# Fitting a minibinder to a HIT family protein

How does a small protein settle onto a surface that is part charged and part greasy? This site, on a HIT family protein from an unclassified Microbacterium, mixed arginines and histidines with aromatic and aliphatic side chains. Covering such a surface buries hydrocarbon, but also takes water away from polar groups, which then need new partners.

Here is the target: MGSTEATYFRLVRNQAHAGYSVVILREHVTDLDRLDALQLNAFWHDVQRAGKAVGAAFTPRKIDYLVMGHRAPHLHCHVFPQHRDDDPLRNVDIAEGPVYLSASELGGSVAALRETWRDFA

And here is the starting 84-residue minibinder: SYFSPAERQRLEQMATYMLEELAPGSDELNIKFSESPNTLTATLIITTVDDEILKLKAKITRKGDQLEPSIEIEEITEEEAAQQ

Co-folded model of the target and the binder:
């Protein structure tokens, strides 16, 4: 289960960029180029929905989407918000910070994303 | 043991990255290690802020003269978590 039959949509622990989330393929496939057409379409549809949800909840200037995995070899896409106070010329660094929110702050962010995720079903 | 200290350290590093990149979770995590002749596994059970329970496994598997890493993730029930 999770967010769809194909993926989990989850907030990342490091919130140096507020709203930073991940779309994780449920099936263990390590690389994008190993997906069949149906899995590929489902994965990218869920990534697009995640971007809409994060955009609505956190209003970033831009969202960067990164498919990486050499350190965590299981297909996932980072949904990495760039906010107006972020340096627009800085390369993406998922390890920036890190900034860890309290349980209450995390709960607020998750509640917002659950709402906006439902909005873009 | 079937795995060297260096191989165990590699699995610990991969488990750390798995938590950082894949898992929203609490500040306190219990990692359980298990070992067979060809596989070293780190298993984590976490509860998300919205009460979902995830079972995360980081593995290294010996295949010939190489070690192959993999990660598994599944949502489990409270009953299943209690049996861990």
């Amino acid at each position: 289960m999770g967010s769809t039959e194909a993926t989990y949509f989850r907030l990342v622990r490091n919130q140096a960029h507020a709203g930073y989330s991940v779309v994780i393929l449920r099936e263990h496939v390590t690389d994008l180029d190993r997906l069949d057409a149906l899995q590929l379409n489902a994965f990218w549809h869920d990534v697009q929905r995640a971007g809409k949800a994060v955009g609505a909840a956190f209003t970033p200037r831009k969202i960067d989407y990164l498919v990486m995995g050499h350190r965590a070899p299981h297909l996932h896409c980072h949904v990495f918000p760039q906010h107006r106070d972020d340096d627009p010329l800085r390369n993406v660094d998922i390890a920036e910070g890190p900034v860890y929110l309290s349980a209450s702050e995390l709960g607020g962010s998750v509640a917002a994303l659950r709402e906006t995720w439902r909005d873009f079903a | 043991s079937y795995f060297s200290p260096a191989e165990r350290q590699r699995l610990e590093q991969m488990a750390t990255y798995m938590l950082e990149e894949l898992a929203p979770g609490s500040d306190e995590l219990n990692i359980k290690f298990s070992e067979s002749p060809n596989t070293l596994t780190a298993t984590l059970i976490i509860t998300t802020v919205d009460d979902e329970i995830l079972k995360l496994k980081a593995k290294i598997t010996r295949k010939g003269d190489q070690l192959e890493p993999s990660i598994e993730i599944e949502e489990i029930t409270e009953e299943e978590a209690a049996q861990q």

All structures and outcomes here came from a structural model, so they are plausible predictions that no experiment has checked. A script chose the substitutions, making each design from the running best, against which it was then compared.

## Helix 1 and the facing strands

The first design carried E20M/S26A/D27S/Q66E, and it came out far ahead in the prediction. In binder helix 1, E20 had only grazed target V12, whereas methionine packed against target I94 and A95, plausibly a better use of a nonpolar patch. Binder position 26 traded one glancing contact for another, and 27 and 66 had no steady partners. No substitution was tested alone, and all four entered the running best.

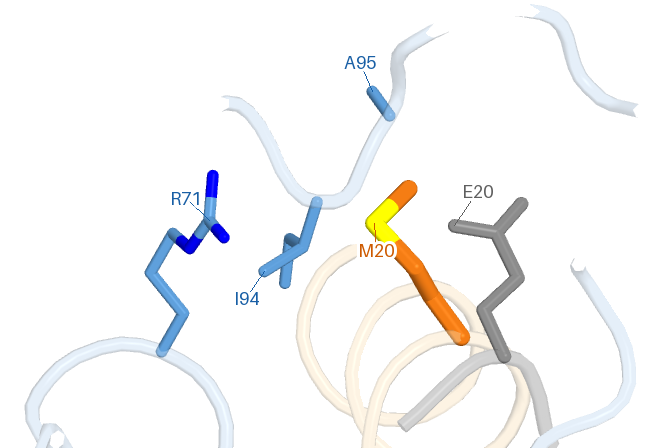
E20M near target R71, I94 and A95, with the old side chain gray, the new one orange and target residues blue. Throughout, dashed lines are the polar contacts of just the one model drawn; the text follows the consensus of the predictions, so the two can differ.

Next, M20I/E21A/L22F/E52M fell far behind, with no reliable placement on the target. Binder E21 had formed a salt bridge with target R71 and a hydrogen bond to H76, neither possible for alanine's side chain. Binder L22 had packed on target I24 and H76, and methionine at 52 could not reproduce the salt bridge to target R10. Any of these changes could have mattered.

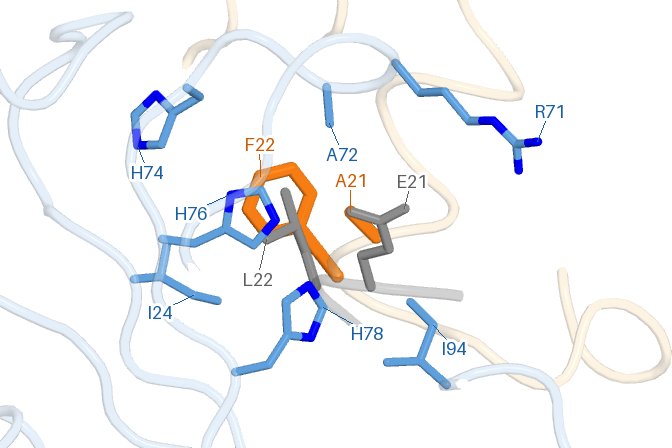
E21A and L22F near target I24, R71, H76 and H78.

E21D/A26I/E52R/L54Y also came out far behind in the prediction, its position uncertain. Aspartate kept the charge of binder E21 but shortened its reach, while arginine at binder 52 put a positive charge where target R10 had paired with a negative one. The other two positions had been only lightly engaged.

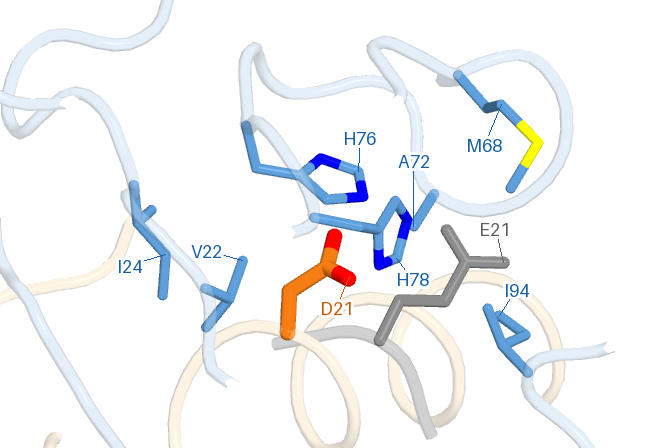
E21D, laid onto the earlier pose, near target M68, H76, H78 and I94.

With L29V/D50H/E52R/E75R, the design finished far behind, and the model could not place it dependably. Binder D50 and E52 had formed salt bridges with target R114 and R10. Removing three acids while adding two arginines probably suited this arginine-rich surface poorly.

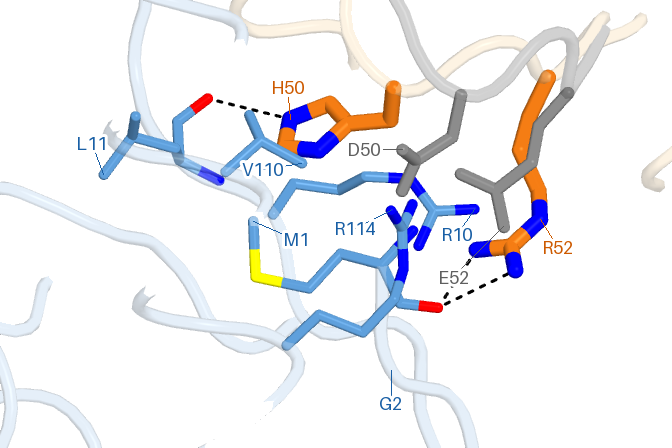
D50H and E52R near target R10, V110 and R114.

E52P/I73V/E75D came out behind. On binder strand 4, V73 added contact with target H74, and D75 gained hydrogen bonds to target Y8 and a salt bridge with R26. But proline in strand 3 gave up the bridge to target R10, and binder E21 lost its hydrogen bond to target H76. Those losses may have outweighed the gains.

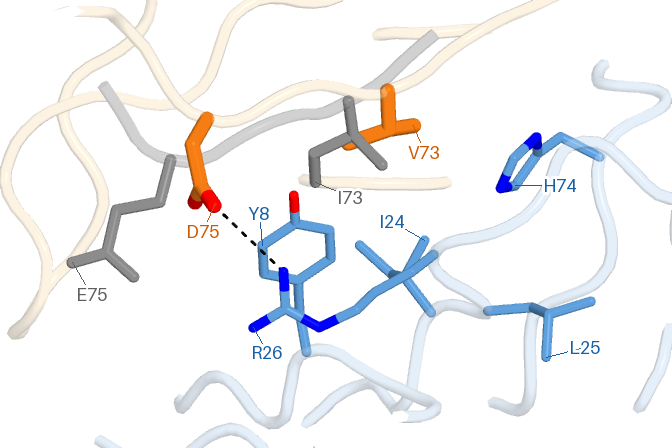
I73V and E75D near target Y8, I24, R26 and H74.

## The binder's loops and their neighbors

S27N/L29D/V49I came out ahead in the prediction and became the running best. Binder V49 had rested on target L106 and V110. Isoleucine, one carbon larger, packed among target F9, V110, L113, R114 and W117, while its backbone hydrogen-bonded to the F9 backbone and to R114. That snug, largely hydrophobic seat was the likeliest explanation, though it was not isolated. Binder N27 and D29 had no steady partners, and binder E21 gained packing on target M68 while losing its bridge to R71.

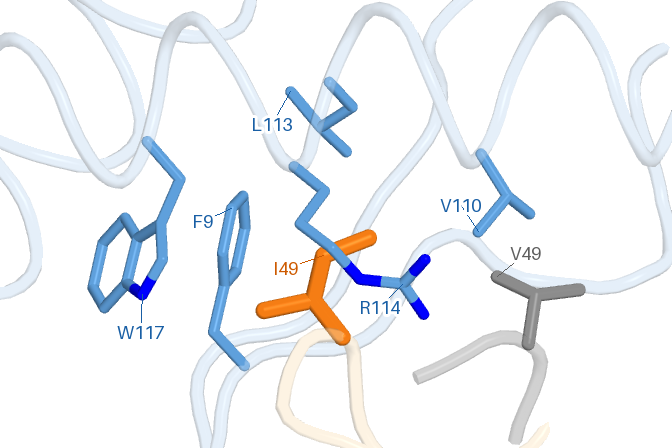
V49I among target F9, V110, L113, R114 and W117, with the old binder laid onto the new pose.

G25N/S70T/E75N then landed behind. Binder N25 found hydrogen bonds to target R13 and N14, but neighboring P24 lost its backbone pairing with those same residues, perhaps because the loop needed glycine's freedom. Binder position 75 also gave up the salt bridge it had by then formed with target R26, while position 70 remained peripheral.

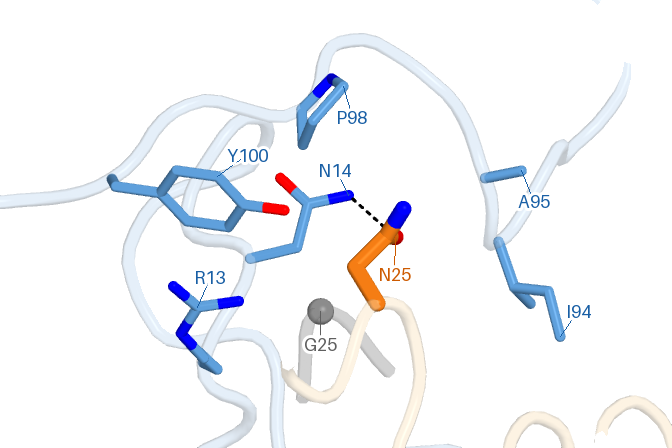
G25N near target R13, N14 and Y100.

For L22T/I46G/S70G/E75K, the prediction put the design far behind, and the binder shifted. Threonine left the spot that binder L22 had filled against target A72 and H76, and glycine removed the packing of binder I46 on target R10. Lysine at binder 75 could not pair with the likewise positive target R26.

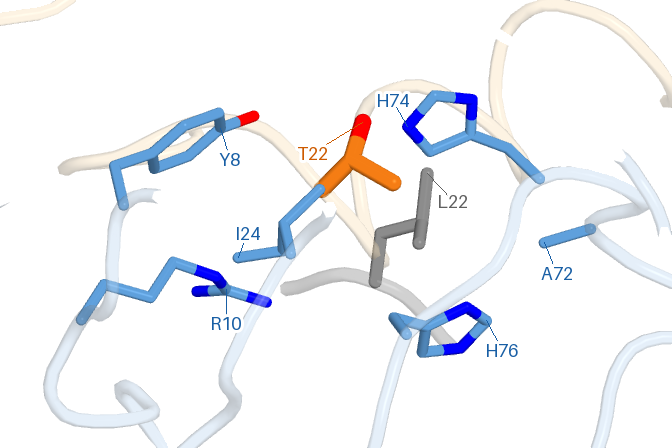
L22T near target Y8, I24, A72 and H76.

## Around the binder's surface

E12Q/N27D/S36G/K57S came out about level, so the running best stayed. None of these binder positions held a steady target contact before or after, which probably explained the indifference.

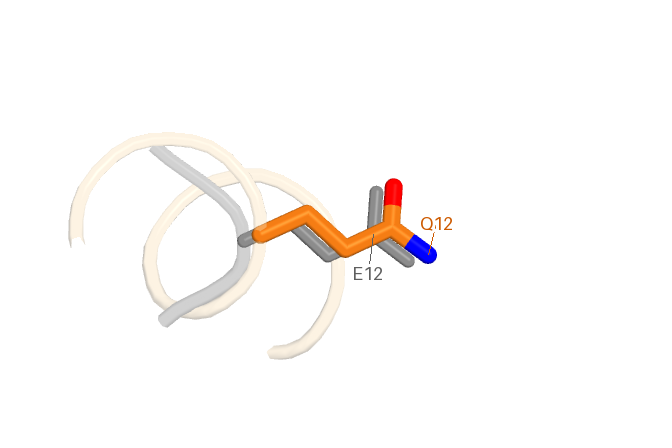
E12Q, with no target residue close enough to draw.

L22V/D50Y/E52D/P69A came out behind in the prediction. Binder Y50 packed on target R114 and hydrogen-bonded to R118, but the old hydrogen bond to W117 went. The shorter acid at binder 52 lost the contacts E52 had by then made, packing on target Y8 and a salt bridge with R26. Valine at binder 22 touched target I24 instead of A72 and H76. Shortening those two side chains may have cost more than tyrosine returned.

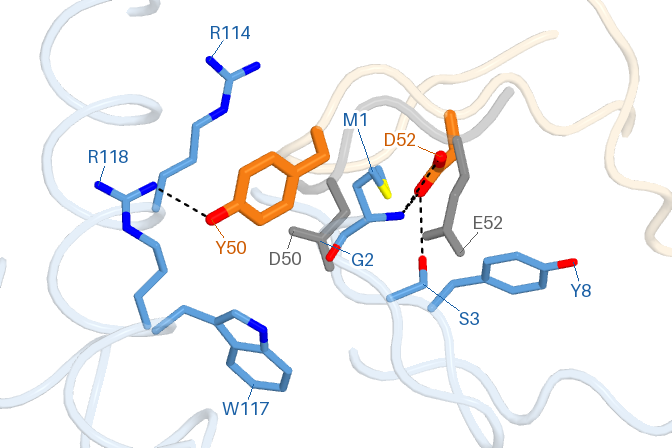
D50Y and E52D near target S3, Y8, R114, W117 and R118.

A6E/Q13D/N27D/K59R ran roughly even and was not kept. It added three acids, but none had a steady partner on the target, suggesting that extra negative charge alone offered little.

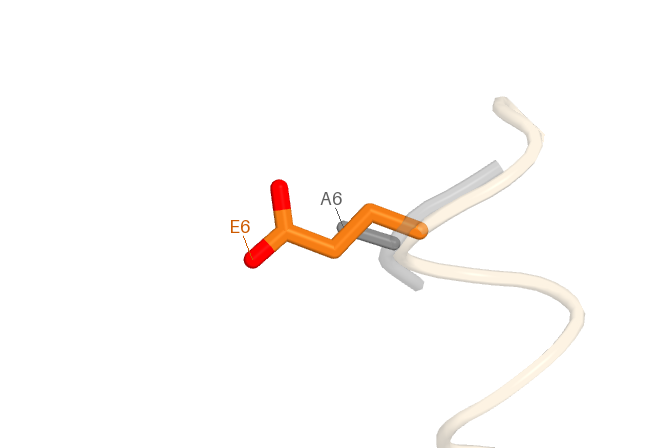
A6E, with no target residue near enough to show.

## Strand 2 and the adjoining loop

E21N/T47Q/I49E/I73Q dropped far behind, with the binder displaced. Glutamate at binder 49 left the hydrophobic seat, touching only target M1 and V110; burying a carboxylate there would probably have been costly. Binder N21 merely brushed the residues around target H76, Q47 lost the backbone hydrogen bond to target R10, and Q73 no longer packed on target H74.

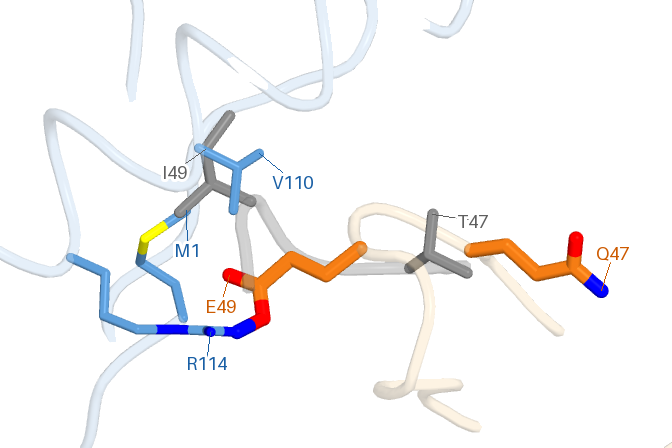
I49E and T47Q with target M1, V110 and R114, the old binder laid onto the new pose.

The prediction placed Y17D/P24R/I49K/D51E far behind as well. Binder K49 kept the backbone hydrogen bonds but lost packing on target V110 and L113. Binder R24 lost proline's packing on target V12 and Y20 and brought positive charge close to R71, which binder D17 scarcely reached. Binder E51 preserved the bridge to target R114, so the other three substitutions were likelier causes.

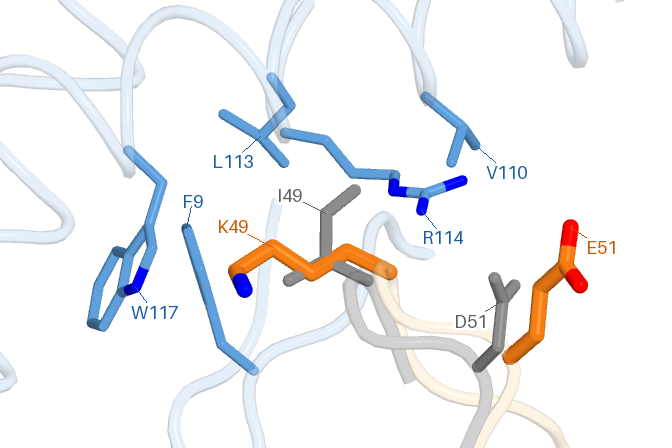
I49K and D51E near target F9, V110, L113, R114 and W117.

A26L/T47D/T48W ended up behind. The bulky tryptophan at binder 48 packed on target V12, R13 and L106, whereas threonine had lain against Y8. Meanwhile, binder positions 47 and 49 lost their backbone hydrogen bonds to target R10 and F9, suggesting that the segment had been pried away from the target strand. Binder position 26 remained marginal.

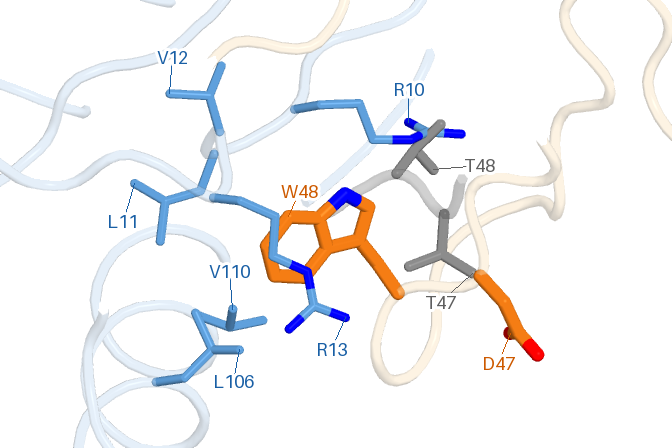
T48W and T47D near target R10, V12, R13 and L106, with the old binder laid onto the new pose.

L22T/I46Y/I49Y/E75V came out far behind, without a trustworthy arrangement of the two chains. Tyrosine may have been too large for the space binder I49 had filled. However, the design also replaced binder L22 and I46 and removed the acid facing target R26, so the cause remained open.

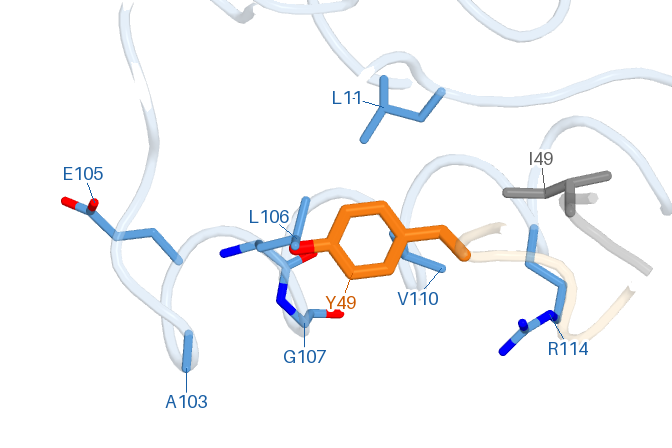
I49Y, laid onto the earlier pose, near target L11, L106, V110 and R114.

G25P/I49R/P69M/I71K likewise trailed far behind in the prediction, with no dependable placement. It put positive charges in place of two packed binder isoleucines, I49 beside target R114 and I71 against target A72, P73 and H74. Proline also stiffened the binder loop where the G25 backbone had hydrogen-bonded to target Y100.

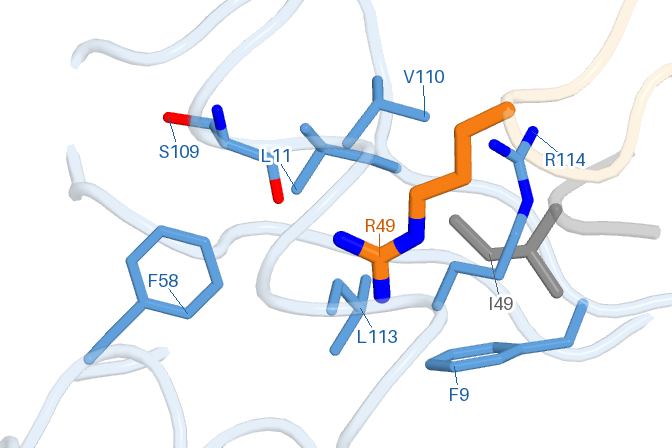
I49R, laid onto the earlier pose, near target F9, V110, L113 and R114.

## Back to helix 1

Y17F/L22M/A26V/D51S came out about even, leaving the running best in place. Methionine at binder 22 kept leucine's packing on target A72 and H76 and added I24 and H74. Binder F17 lost contact with target R71, and S51 gave up the salt bridge to target R114. Either those contacts were dispensable or methionine compensated for them.

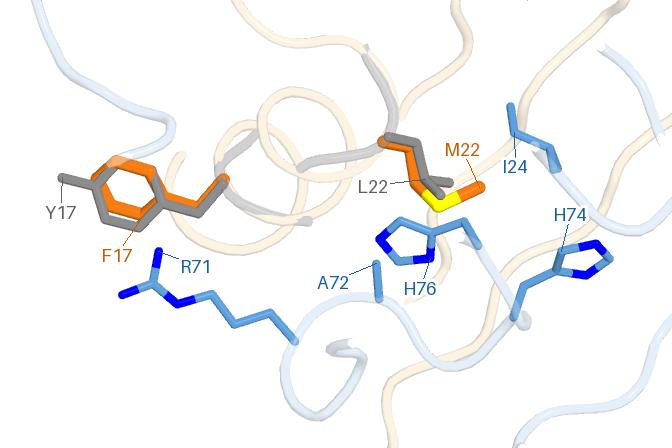
L22M and Y17F near target I24, R71, A72, H74 and H76.

## What this target wants

The best design overall came from S27N/L29D/V49I on top of the first design. It differed from the start by E20M/S26A/D27N/L29D/V49I/Q66E and came out far ahead of it, with a confidently modelled interface.

Its sequence was: SYFSPAERQRLEQMATYMLMELAPGANEDNIKFSESPNTLTATLIITTIDDEILKLKAKITRKGDELEPSIEIEEITEEEAAQQ

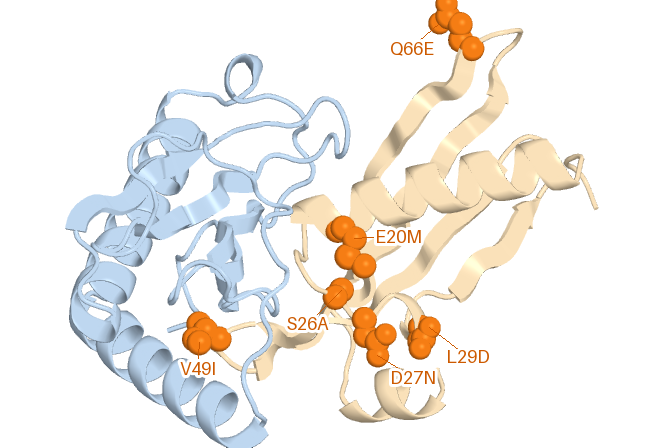
The whole complex, with the target pale blue, the binder pale orange and side chains that differ from the start as orange spheres.

Because substitutions always came in groups, each lesson is an inference. The predictions favored a medium-sized, branched hydrocarbon at binder 49, seated among target F9, V110, L113 and W117. Every design with a charge or a tyrosine there fell far behind. In helix 1, they favored glutamate at 21, reaching target H76, and leucine or methionine at 22. Methionine at 20 arrived with a large gain, though it had no steady contact in the best design.

They also favored keeping the backbone hydrogen bonds, with binder P24 and G25 along the target's R13, N14 and Y100, and binder T47 and I49 along its R10 and F9. Binder I46 and I71 supplied further packing, while the glutamates at 52 and 75 both paired with target R26.

What the predictions disfavored was shortening or reversing those acids, placing positive charge beside the target's arginines, and adding bulk that disturbed backbone pairing. Changes at binder positions away from the target made little predicted difference.